Side-chain changes in a minibinder directed at a transcriptional regulator

Target sequence: MKYHEMTKNYIFREFECGLTVEQAAELCLKTVRTVKDWDKGKTIPPECKRLMRMTKGRELSSSEQWEHFKMHHDRLELPTGQLVTAQQVLTGIALLEIGALTDLEAAGQVLKYARALKEMM

Starting binder sequence: SAAEQIRAFIAAVDADLKGVVGDPNLSISQKARKFLKIVMKHIIKADAIPDEDVRNTIMKQMFSVVEDNAEELYEQAIAKEEAENQ

Predicted structure:
Amino acid sequence: MKYHEMTKNYIFREFECGLTVEQAAELCLKTVRTVKDWDKGKTIPPECKRLMRMTKGRELSSSEQWEHFKMHHDRLELPTGQLVTAQQVLTGIALLEIGALTDLEAAGQVLKYARALKEMM
Amino acid sequence: SAAEQIRAFIAAVDADLKGVVGDPNLSISQKARKFLKIVMKHIIKADAIPDEDVRNTIMKQMFSVVEDNAEELYEQAIAKEEAENQ
């Protein structure tokens, strides 16, 4: 890698944001050529810089309750650092809810969640 | 092979669920709890599979099997309620 390829903008995109040229172009609704021009030293529009920063472990809400939860593409990072799938979240909630139900209600809830899990695929 | 891995995984899921749904010593509520614990176990195991195509295929087929067995459990619950009302 040549030293001129390591501009402040290149470091920002590649190492701070963790985005390929193609990913940054898609995110910002720009061309690959435009992103390569940024890497060479052209000014990144402020709205694009903000978008690129937001993709690094996306915060879910400004609420303090969600401060330590982050969204990573298709997984949720918990405050413990654990990554969970949507299927794990749904099944875990179903399991907790079932404990207070009658037999018919419990079987119905299992079926409801089984159908939701299948539809997510 | 990938096909053998998928078949073996799905067979294990189905066997676990049928073992619970068909257990005469469990109440419907006990079956429901064990059912969901088994589903969670297999979701976690499937998620650990590195090959994305195998993992996604297993998830899709597994949840079809889960739904089929959940329907059987629900039918048992309906039958039990009908018998108690007669």

The target is a transcriptional regulator, or possibly one domain of it, and the binder has 86 residues. Binder helices 2 and 3 lie against a largely helical site, where nonpolar target residues such as L95, I98, L104, V110, L111, L117 and M121 are accompanied by polar Q87, Q88 and T91 and charged R75, D103, R115 and K118. Nothing here is measured; all structures and outcomes are computed predictions.

The M59L variant is predicted to bind the target more avidly than the starting design. Leucine, like the methionine it replaces in helix 3, rests against target M121, and its less flexible side chain may be cheaper to immobilize. Binder D47 also trades its salt bridge with target R75 for a backbone hydrogen bond and gains a hydrogen bond to target T85, so the benefit could be indirect. M59L is carried forward as the running best.

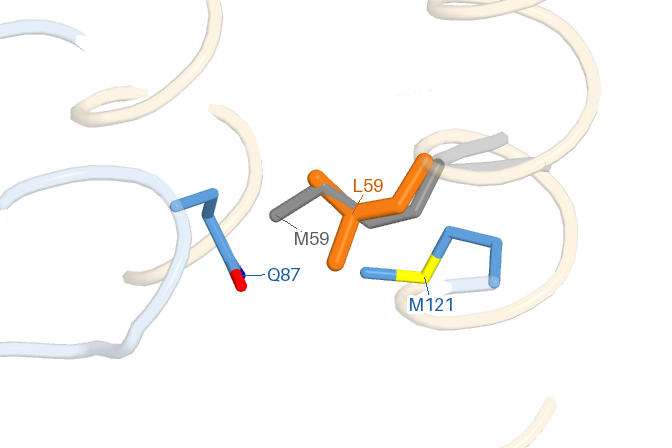
M59L beside target Q87 and M121, with the old side chain in gray, the new one in orange and target residues in blue. Here and below, any dashes link polar atoms that lie close in one sampled model; the text goes by what most predictions agree on, which may be fewer bonds.

As for I43N, the binder ends up with weaker predicted binding. The helix 2 isoleucine sits against target Q87, Q88 and T91, whereas asparagine only grazes T85, Q87 and Q88. Binder D47 also loses its hold on target T85. Although this patch is polar, it seems to reward close packing more than a matching amide.

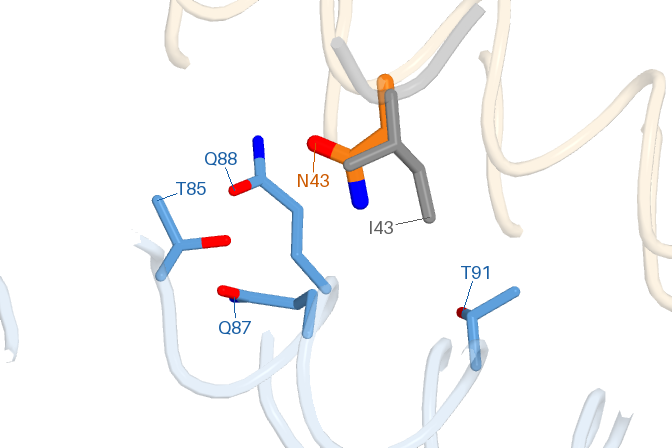
I43N with target T85, Q87, Q88 and T91.

For S29L, the prediction is essentially unaffected binding. The helix 2 serine hydrogen-bonds to target D103 through both backbone and side chain, and leucine keeps only the backbone bond. Either the hydroxyl contributes little, or a new hydrogen bond from binder R33 to the backbone of target G99 offsets its loss.

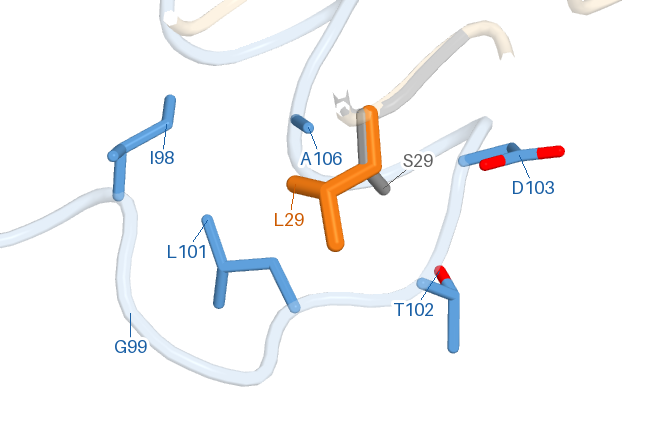
S29L with target I98, G99, D103, A106 and their neighbors.

The S29Y+F63Q variant is expected to bind far less avidly than the running best. Tyrosine keeps the backbone bond to target D103 and adds contact with I98, G99 and A106. In helix 3, glutamine stays against target L117, K118 and M121 and hydrogen-bonds to the L117 backbone, but loses the phenylalanine's contact with Q87. Replacing an aromatic ring with an amide beside nonpolar side chains is a plausible cost, although this variant does not separate the two changes.

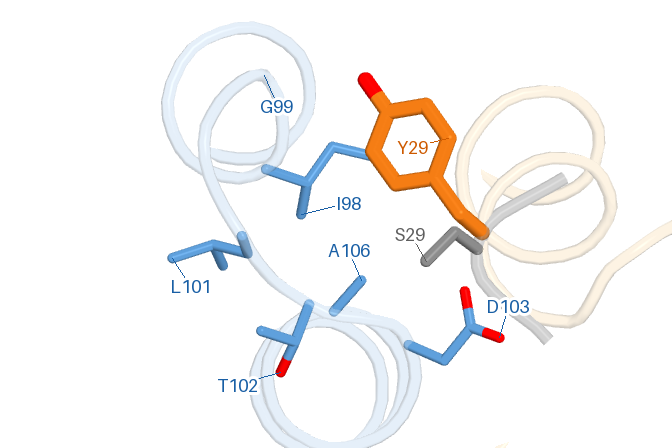
S29Y with target I98, G99, D103, A106 and their neighbors.

With E71G, the binder is modelled as binding about as well as before. The helix 3 glutamate leans on target L111 and forms a salt bridge with R115, while glycine scarcely reaches L111. The bridge appears dispensable, as is common for ion pairs that compete with water.

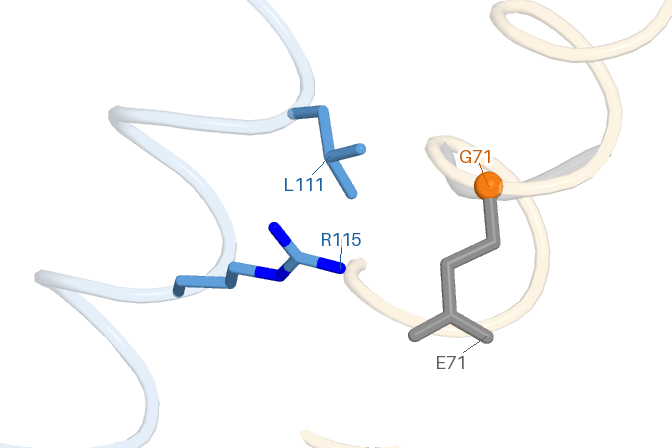
E71G with target L111 and R115.

The computed outcome for E71F is little change in binding. Phenylalanine keeps the contact with target L111 and gives up the bridge to R115, while binder E81 settles against target L104. Since neither removing the side chain nor making it aromatic matters much, binder position 71 seems permissive. The running best retains glutamate.

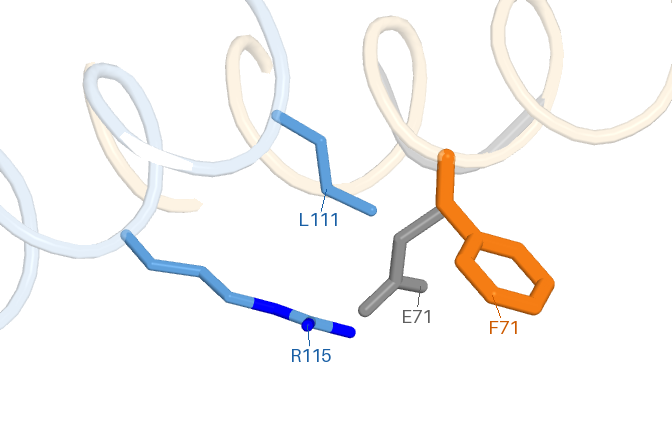
E71F with target L111 and R115.

The E81H variant is predicted to bind more avidly than the running best. Near the end of helix 3, glutamate only brushes target L104 in the running best, whereas histidine lies against it. A largely uncharged ring probably suits a leucine neighbor better than a carboxylate does. E81H is carried forward alongside M59L.

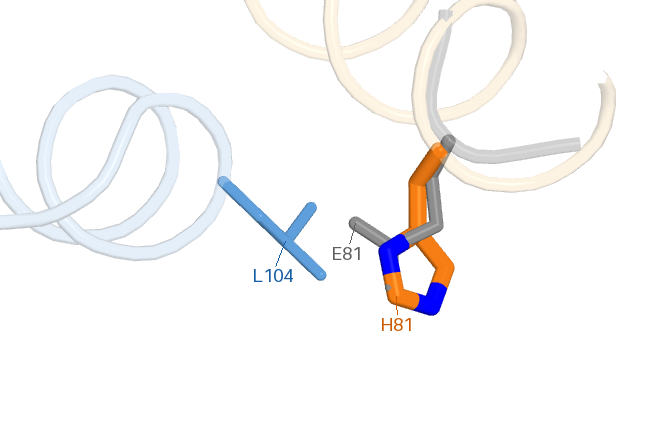
E81H with target L104.

As for F63L, the binder is expected to bind worse. Leucine preserves the contacts with target L117, K118 and M121 but no longer reaches Q87, and binder K60 loses contact with target M121. Hydrophobicity alone therefore seems insufficient here. Glutamine at this position also misses target Q87, suggesting that the ring's size and shape let it span the patch.

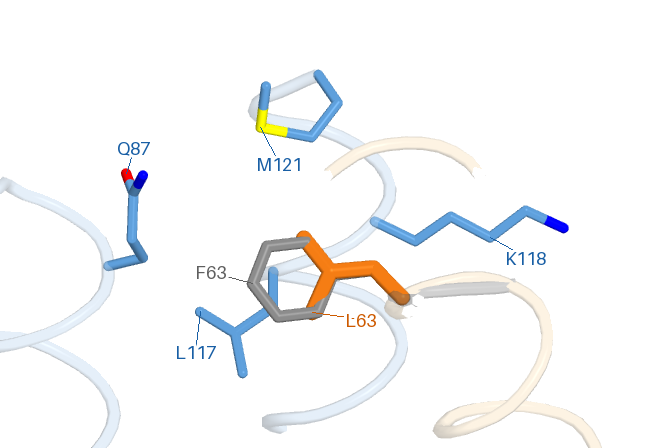
F63L with target Q87, L117, K118 and M121.

For I43E, the prediction is poorer binding. Glutamate keeps the isoleucine's contacts with target Q87 and T91, adds Q88 and hydrogen-bonds to T91. Nearby, however, binder D47 loses its hydrogen bonds to target R75, T85 and Q87, regaining only the R75 salt bridge. That disturbance, together with the cost of stripping water from a charge, may outweigh the new contacts. Both polar replacements of binder I43 thus fare worse.

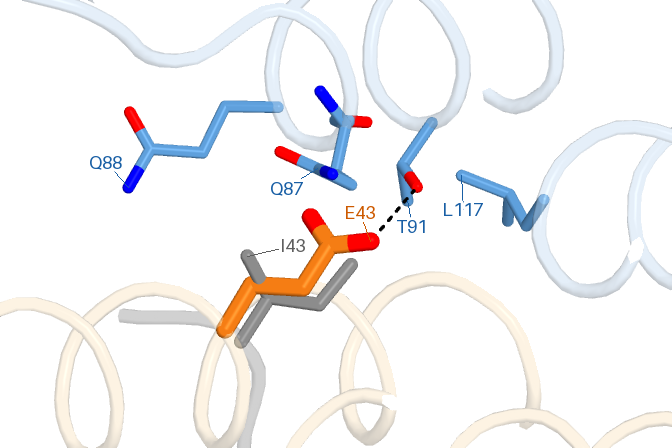
I43E with target Q87, Q88, T91 and L117.

The L36Y+L59W variant is predicted to bind far less avidly than the running best. Beforehand, binder L36 in helix 2 nestles among target A94, L95, I98 and V110, and binder L59 meets target M121. The variant cannot be placed reliably on the target, so there are no new contacts to interpret. Crowding by the larger rings is possible, but neither change can be singled out.

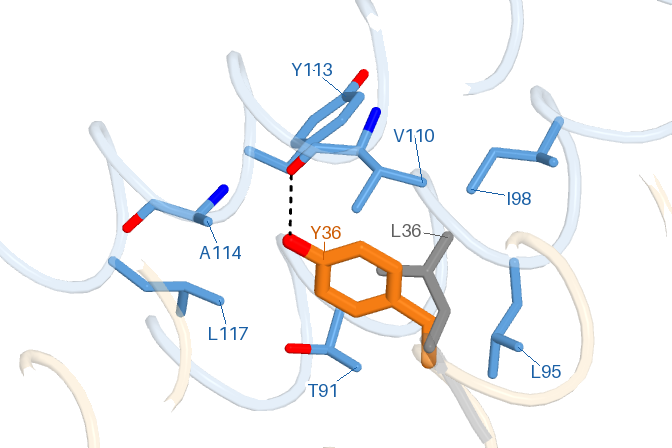
L36Y with target L95, I98, V110, Y113 and their neighbors.

With V39R, the binder ends up with much weaker predicted binding. The helix 2 valine makes only glancing contact with target T91 and L117. Arginine lies against L117, but binder D47 loses its hydrogen bond to target Q87, binder R55 its salt bridge with target D74, and binder V66 its contact with target A114. A long, charged side chain probably fits poorly here and unsettles its surroundings, so sparse contact need not mean spare room.

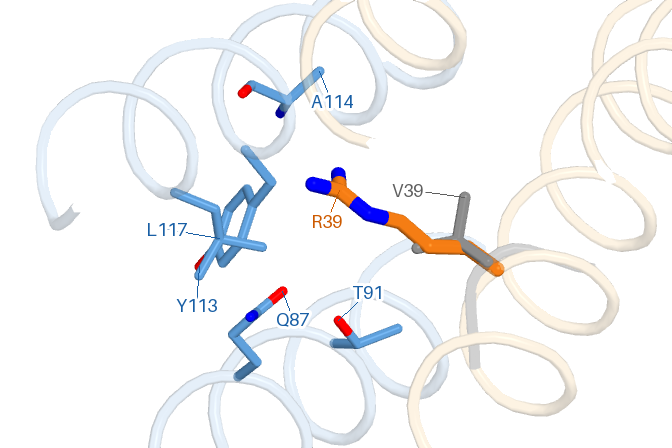
V39R with target Q87, T91, Y113, A114 and L117.

The computed outcome for R33K is about the same binding. In the running best, this helix 2 arginine hydrogen-bonds to the backbone of target G99, whereas lysine rests on target I98. The charge is conserved, and the exchanged interactions may be of similar value. Arginine is retained.

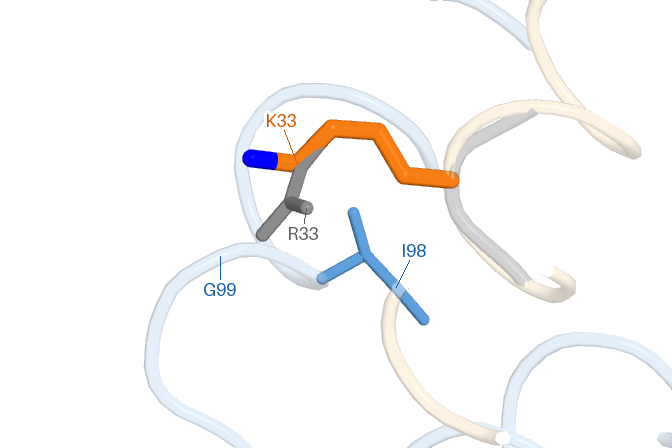
R33K with target I98 and G99.

The D47E variant is expected to bind less avidly than the running best. The helix 2 aspartate hydrogen-bonds to target T85, Q87 and Q88 and, through its backbone, to R75. Glutamate keeps the bonds to T85 and Q88 only, and the salt bridge between binder R55 and target D74 disappears. With the charge unchanged, the likely cause is an extra methylene group that misaligns a directional network.

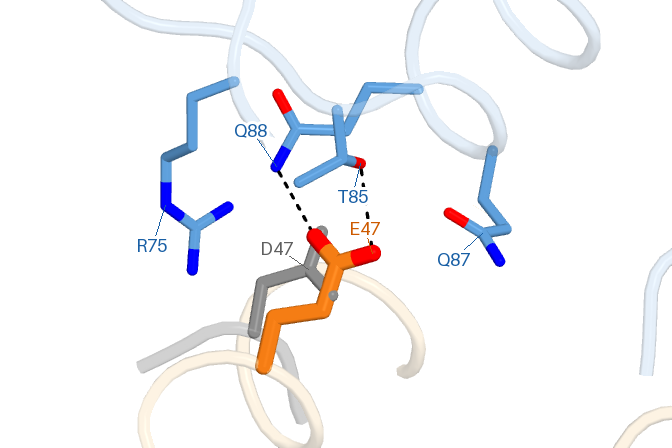
D47E with target R75, T85, Q87 and Q88.

As for Y74V+H81L, the binder is modelled as binding far worse. The helix 3 tyrosine covers target L104, A107, G108 and L111, of which valine reaches only A107 and L111. Binder L81 hardly meets target L104, and binder I78 loses contact with it too. Uncovering that leucine may explain the decline, though the share of each change is unknown.

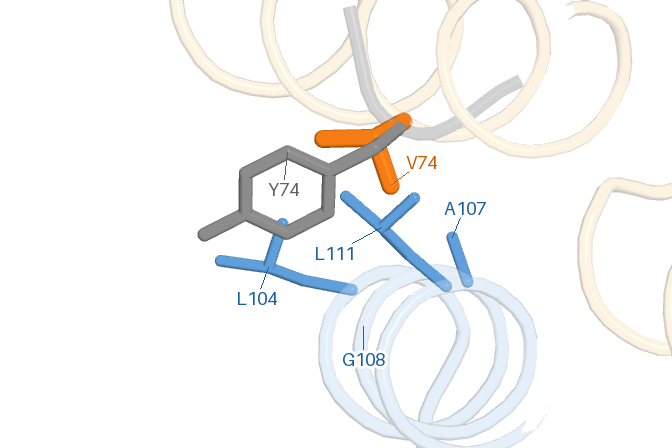
Y74V with target L104, A107, G108 and L111.

For I28S+K37E, the prediction is improved binding. Both changes lie in helix 2. Serine touches target D103 as isoleucine did, and glutamate, like lysine, only skims target L95. Binder S29 gains closer contact with target D103 and a hydrogen bond to its backbone, although some contacts elsewhere lapse, including the salt bridge from binder K80 to D103. A smaller, polar neighbor might help binder S29 settle, but the contacts do not clearly explain the gain or assign it to either change. Both are carried forward.

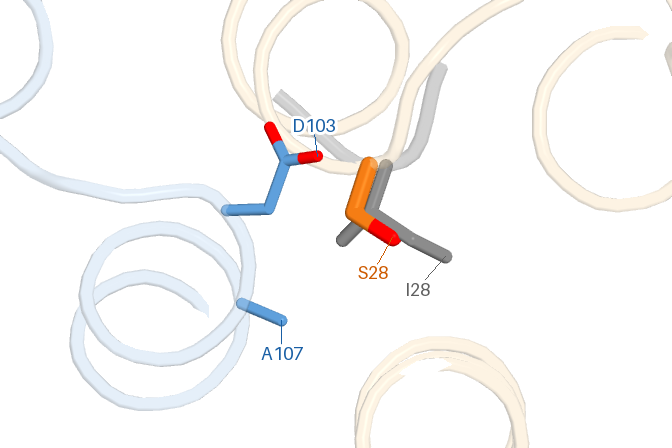
I28S with target D103 and A107.

The D47E+E67R variant is predicted to bind less avidly than the running best. Binder E47 again lacks the bonds to target R75 and Q87. In helix 3, binder E67 forms salt bridges with target R115 and K118, whereas arginine makes only marginal contact and brings a like charge toward them. This looks unfavorable, but D47E alone already weakens predicted binding, so a separate cost of E67R is not established.

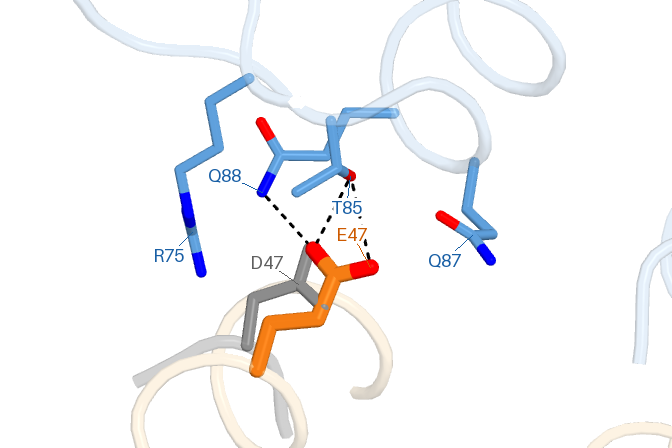
D47E, from D47E+E67R, with target R75, T85, Q87 and Q88.

The best design overall is I28S+K37E+M59L+E81H. It is predicted to bind far better than the starting design, and its interface is modelled with confidence.

Final binder sequence: SAAEQIRAFIAAVDADLKGVVGDPNLSSSQKARKFLEIVMKHIIKADAIPDEDVRNTILKQMFSVVEDNAEELYEQAIAKHEAENQ

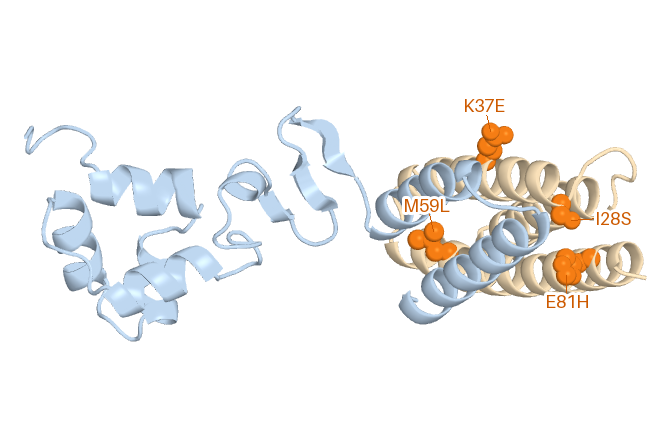
The final complex, with the target in pale blue, the binder in pale orange and side chains that differ from the start as orange spheres.

The predictions favor a closely fitted nonpolar face flanked by well-placed polar groups. The clearest preferences in the binder are isoleucine at 43 against target Q87, Q88 and T91, phenylalanine at 63 spanning target Q87, L117, K118 and M121, and a short aspartate at 47 for hydrogen bonding around target T85. Leucine is favored at binder position 59 beside target M121, histidine at 81 beside target L104, and serine at 28 with glutamate at 37 as a pair. Evidence from combined changes, which is less direct, supports keeping an aliphatic L36, an aromatic Y74 and an acidic E67 in the binder, the last facing target R115 and K118. Binder positions 29, 33 and 71 tolerate the single changes tried. The predictions disfavor polar residues at 43, arginine at 39, a longer acid at 47, loss of the ring at 63, bulky aromatics at 36 and 59 together, and combinations that leave target L104 uncovered.